# A nanobody against an ArsR/SmtB transcription factor

The target is an ArsR/SmtB family transcription factor from Rhizobium rhizogenes. The site is a largely helical surface mixing nonpolar and charged side chains.

Target sequence: MIENDIFRALADPTRRAIFEKLAAGSTNASALREGMEISQPAMSQHLSALRSAGLIKDERQGRFVNYEVDPDGLALIAQWLAKYRAYWPARIDALKLLLKDMDQ

Starting nanobody: QVQLVESGGGLVQPGGSLRLSCAASGFIFMLFDMNWYRQVPGQGLEWVTSIDVVEITRYADSVKGRFTVSRDNPKSTVSLQMNSLKPEDTGVYYCMAVGFLTGTVKHWGQGTQVTVSS

Numbering is sequential along each chain, and all edits are in the nanobody. Each effect reflects how a structure predictor rates the interface, so structures and outcomes alike are computed, not measured. Each mutant is built on and compared with the incumbent, the best design so far.

## The CDR2 tip and neighbouring loops

With V54F and I56R in CDR2 and V105N in CDR3, predicted affinity is much higher than at the start. V54 lies against target L81 and I92, while the larger F54 also reaches W80, R85 and K96. R56 trades a contact with target P89 for a salt bridge to D93, although it sits near the like-charged K96. Position 105 only grazes target E20, before and after. Broader packing and the new charge pair probably help, though neither is tested alone. This mutant becomes the incumbent.

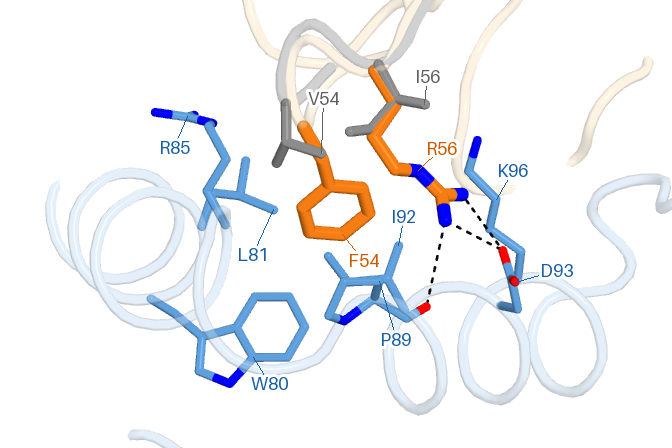
V54F and I56R near target L81, I92 and D93, with old side chains gray, new ones orange and target residues blue. In every panel, a dashed line is a polar contact in that particular model; the text follows the consensus of the predictions, so the two can differ.

The mutant with L31M in CDR1 and L101I in CDR3 scores far below the incumbent and has no reliable pose. Both leucines rest on target F19, with L31 also against L74 and L101 against R16 and E20. The replacements are still hydrophobic, so shape may matter here.

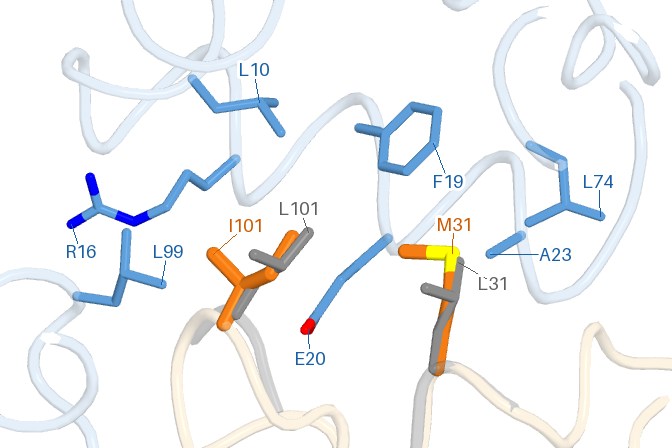
L101I and L31M overlaid on the earlier pose, near target F19, E20 and L74.

I28M and F32P, both in CDR1, are expected to reduce affinity sharply. I28 makes a backbone hydrogen bond with target A23, which F32 only brushes. The model cannot place the mutant convincingly, perhaps because proline distorts the loop carrying that bond.

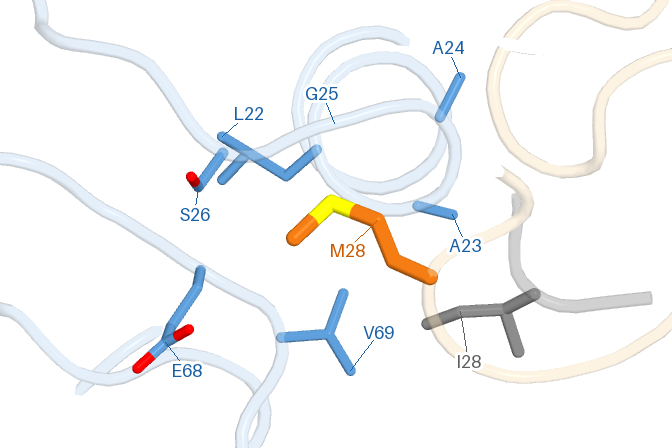
I28M overlaid on the earlier pose, near target A23 and V69.

For D52N in CDR2 with N105T in CDR3, predicted affinity is much lower. Neutral N52 loses the salt bridge to target K96, and the pose shifts. T105 gains a hydrogen bond to target E20, which apparently cannot compensate. The incumbent stays.

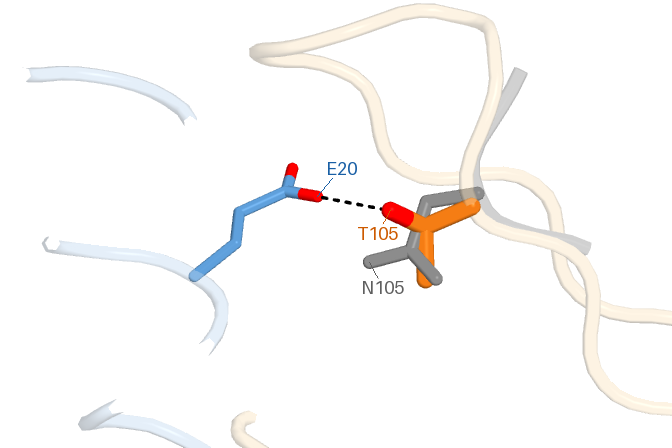
N105T by target E20, with the old binder overlaid on the new pose.

## Around target R85, K96 and E20

E55T in CDR2, with F100R and L101Y in CDR3, scores far below the incumbent and leaves the pose uncertain. E55 lies against target R85. F100 and L101 hydrogen-bond to target E20 through their backbones and cover L99 and F19 respectively. A charge and a bulkier ring may suit that nonpolar surface poorly.

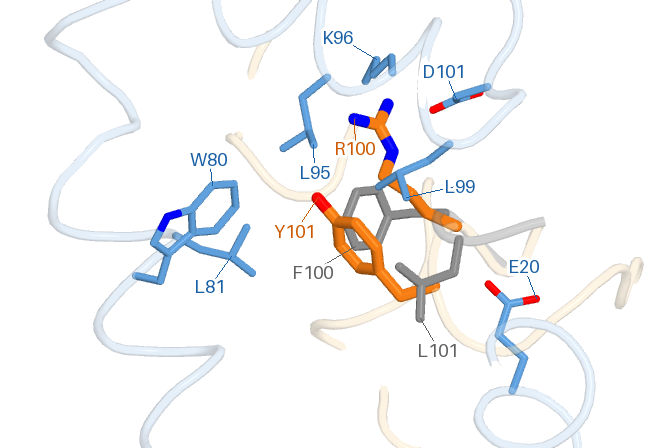
L101Y and F100R overlaid on the earlier pose, near target E20, L81 and L99.

Combining D33A, F54W and G99H, one edit per CDR, is expected to reduce affinity greatly. D33 and G99 make only glancing contact with target K96 and E20 respectively, whereas F54 is well surrounded. Tryptophan might crowd that spot, but without a dependable pose the cause stays open.

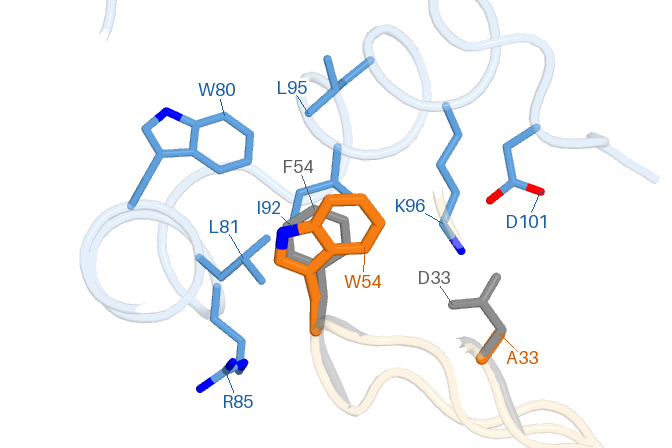
F54W and D33A overlaid on the earlier pose, near target L81, I92 and K96.

Predicted affinity is far lower with D52E, E55D and L101Y, and no clear pose emerges. The CDR2 edits keep their charges but change their reach toward target K96 and R85. Tyrosine again replaces the leucine on target F19, making it a suspect, though never an isolated one.

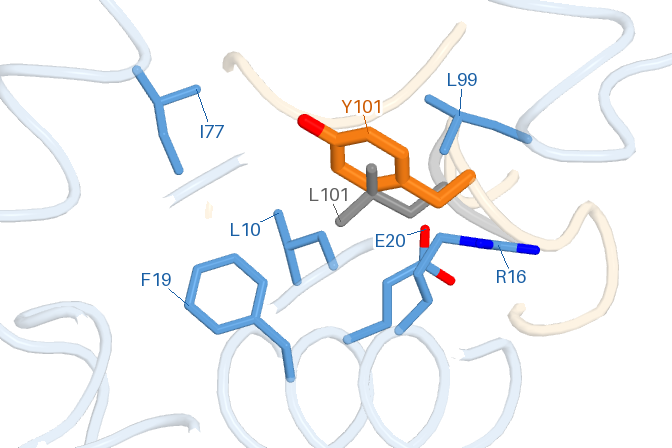
L101Y overlaid on the earlier pose, near target R16, F19 and E20.

F27R in CDR1, with F54S and R58H in CDR2, scores well below the incumbent, with no trustworthy placement. F27 rests on target A24, and R58 has no stable contact. Serine is too small to fill F54's space between target L81 and I92, a plausible source of the large loss.

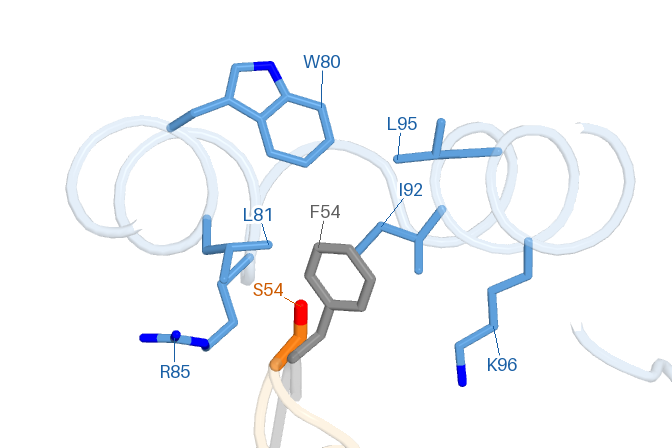
F54S overlaid on the earlier pose, near target L81, R85 and I92.

## CDR1 at target L74, CDR3 at target E20

I28A and M30L in CDR1, plus R58K, are expected to enhance affinity. A28 gives up target V69 but keeps L74 and the backbone bond to A23. L30 holds target L74 and A78 while losing I77, and K58 still makes no lasting contact.

Elsewhere, F32 settles against target A23 and A24, and N105 hydrogen-bonds to E20, while F54 leaves target W80 and L101 leaves R16. Smaller CDR1 side chains may let the binder seat differently. All three edits carry forward in the new incumbent.

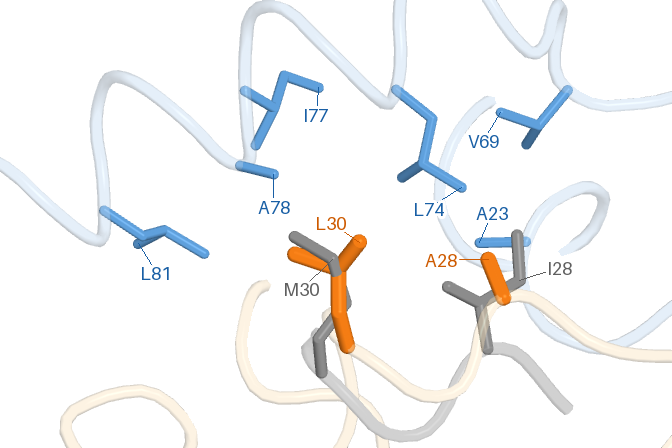
M30L and I28A near target A23, V69, L74 and A78.

With L30R, G99Y and N105D, predicted affinity is much lower and the pose is unresolved. Arginine brings charge to the leucine's spot on target L74 and A78. Aspartate replaces a hydrogen-bond donor to target E20 with a like charge, and tyrosine adds bulk nearby. Any of these could hurt.

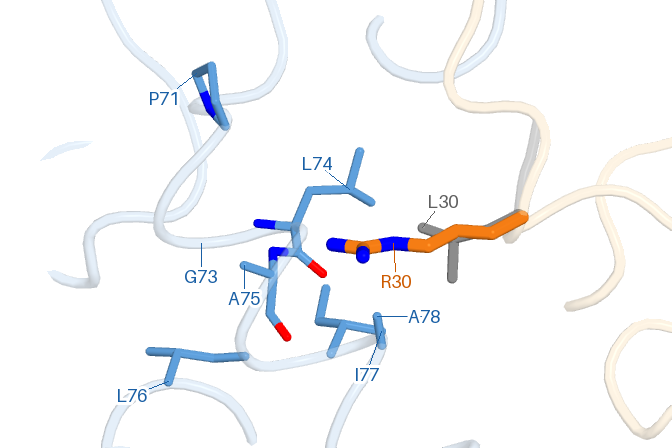
L30R overlaid on the earlier pose, near target L74 and A78.

The CDR3 mutant F100Y, G103D, T104I scores far below the incumbent. F100's backbone bonds to target E20, which the other two positions hardly reach. No reliable pose results, possibly because of repulsion from the added acid or the loss of glycine's flexibility.

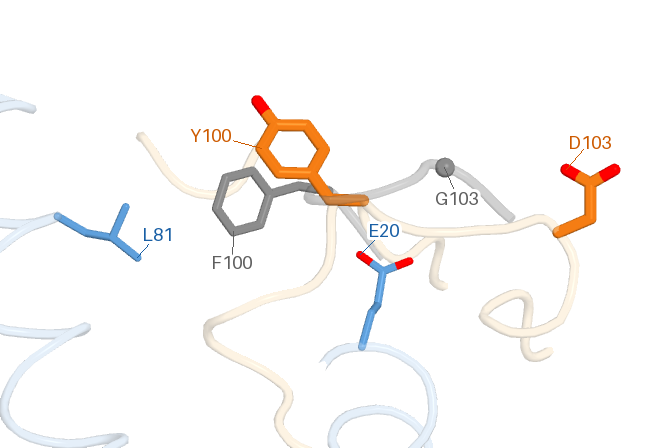
F100Y and G103D overlaid on the earlier pose, near target E20 and L81.

L30I, L31F and F100W together are expected to reduce affinity steeply. The two CDR1 leucines share target L74, and F100 bonds to target E20. Earlier branching at 30 and larger rings at 31 and 100 may not fit, though the pose is too uncertain to tell.

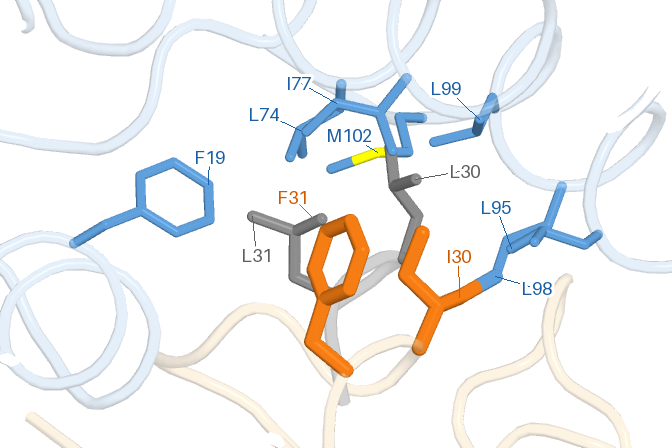
L31F and L30I near target F19, L74 and I77.

Predicted affinity is far lower for the CDR1 mutant F27Y, L30F, L31K, which has no settled pose. The original residues cover target A24, L74, A78 and F19, all nonpolar. Burying lysine there would probably be costly, and the other two edits add bulk.

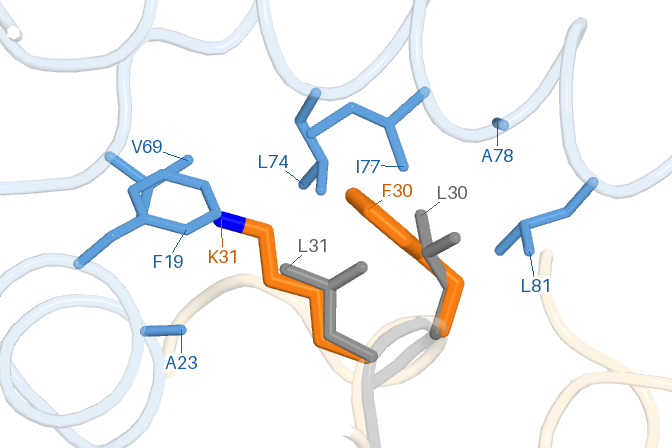
L31K and L30F overlaid on the earlier pose, near target F19, L74 and A78.

F27M, A28L and G99P score far below the incumbent, without a credible pose. They remove the ring on target A24, enlarge the residue bonded to A23 and stiffen CDR3 near E20. Since position 28 has already accommodated isoleucine, size alone is a weak explanation.

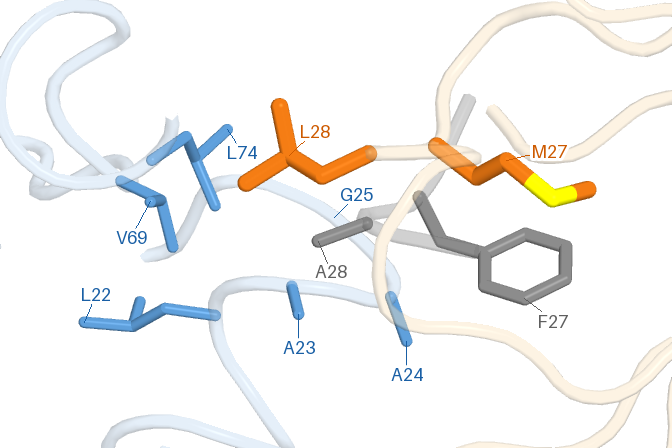
A28L and F27M near target A23, A24 and L74.

## The R85 edge and the F19 patch

M34V in CDR1 with E55T in CDR2 scores above the incumbent. Position 34 has no consistent target contact either way. T55 replaces glutamate's salt bridge to target R85 with a hydrogen bond, while D52 gains packing on target K96 and F54 on Y84.

The shorter side chain may help CDR2 settle, or V34 may act indirectly. E55T also appeared alongside F100R and L101Y, which now look the likelier causes of that earlier drop. This mutant becomes the incumbent.

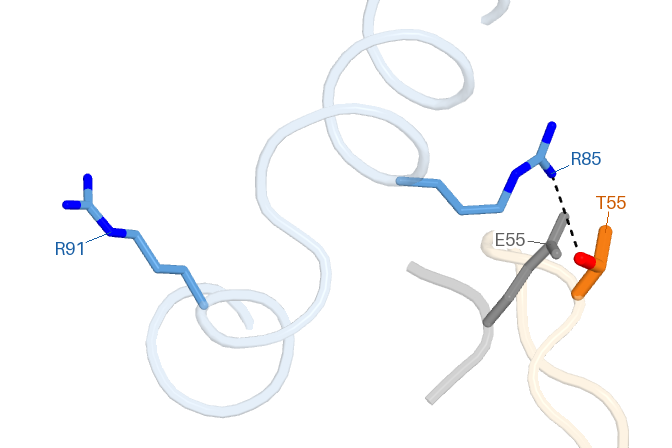
E55T near target R85 and R91.

L101T and T104Y in CDR3 are expected to reduce affinity heavily, and the pose becomes unreliable. L101 now spans target F19 and L99, which a small polar threonine would probably cover poorly. Tyrosine adds bulk where T104 only skims target E20.

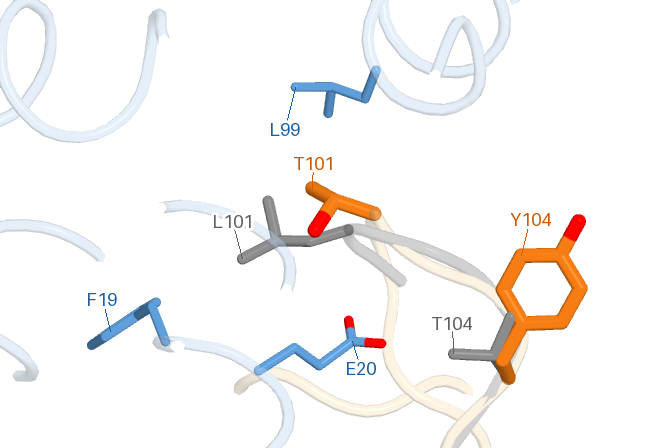
L101T and T104Y overlaid on the earlier pose, near target F19, E20 and L99.

For L30I with L31G in CDR1, predicted affinity is much lower, with no convincing placement. Glycine removes the side chain lying on target F19 and L74, while isoleucine reshapes the one on L74 and A78. Lost nonpolar contact is a likely cause.

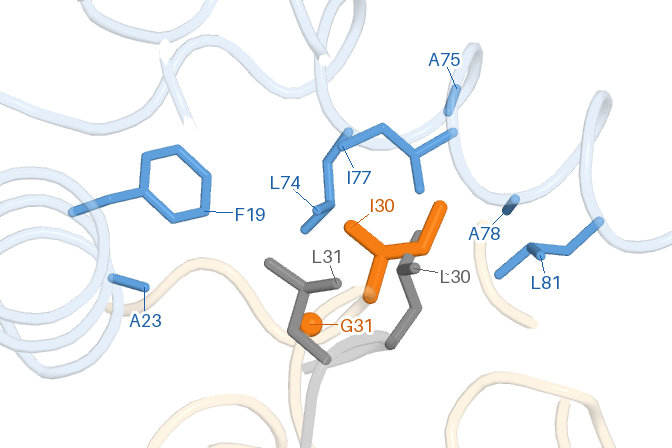
L31G and L30I near target F19, L74 and A78.

## The whole interface

The best design overall carries I28A, M30L, M34V, V54F, E55T, I56R, R58K and V105N. Its predicted affinity is far higher than the start's, and its modelled interface is moderately confident.

Final nanobody: QVQLVESGGGLVQPGGSLRLSCAASGFAFLLFDVNWYRQVPGQGLEWVTSIDVFTRTKYADSVKGRFTVSRDNPKSTVSLQMNSLKPEDTGVYYCMAVGFLTGTNKHWGQGTQVTVSS

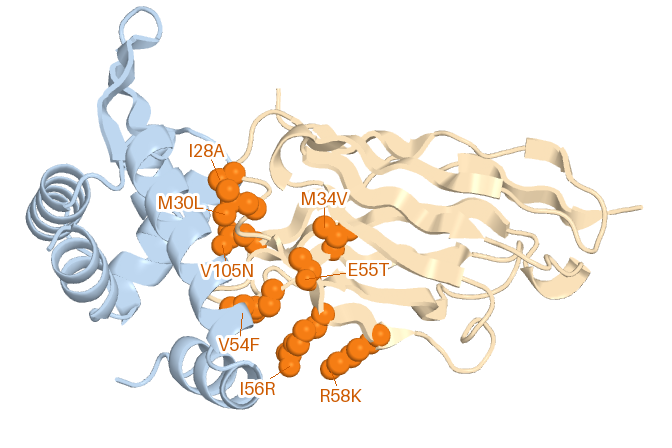
The final complex, target pale blue and binder pale orange, with side chains that differ from the start as orange spheres.

Because edits always come in groups, preferences at single positions are inferences. The predictions favor leucines at binder positions 30, 31 and 101, covering target F19, L74, A78 and L99. They also favor phenylalanine at 54, against target L81, Y84 and I92, and at 100, against L81 and L99. Binder A28 bonds to target A23 through its backbone, with F27 and F32 resting on target A24.

The favored polar partners are binder D33 and D52 for target K96, R56 for target D93, and T55 for target R85. Target E20 takes hydrogen bonds from the CDR3 backbone and from binder T102 and N105.

The predictions argue against charges on the nonpolar patch, extra acids near target E20, prolines in CDR1 or CDR3, and losing the aspartate at 52. Even conservative replacements of binder L31 or L101 call for caution, since every mutant that changes either scores far below its incumbent.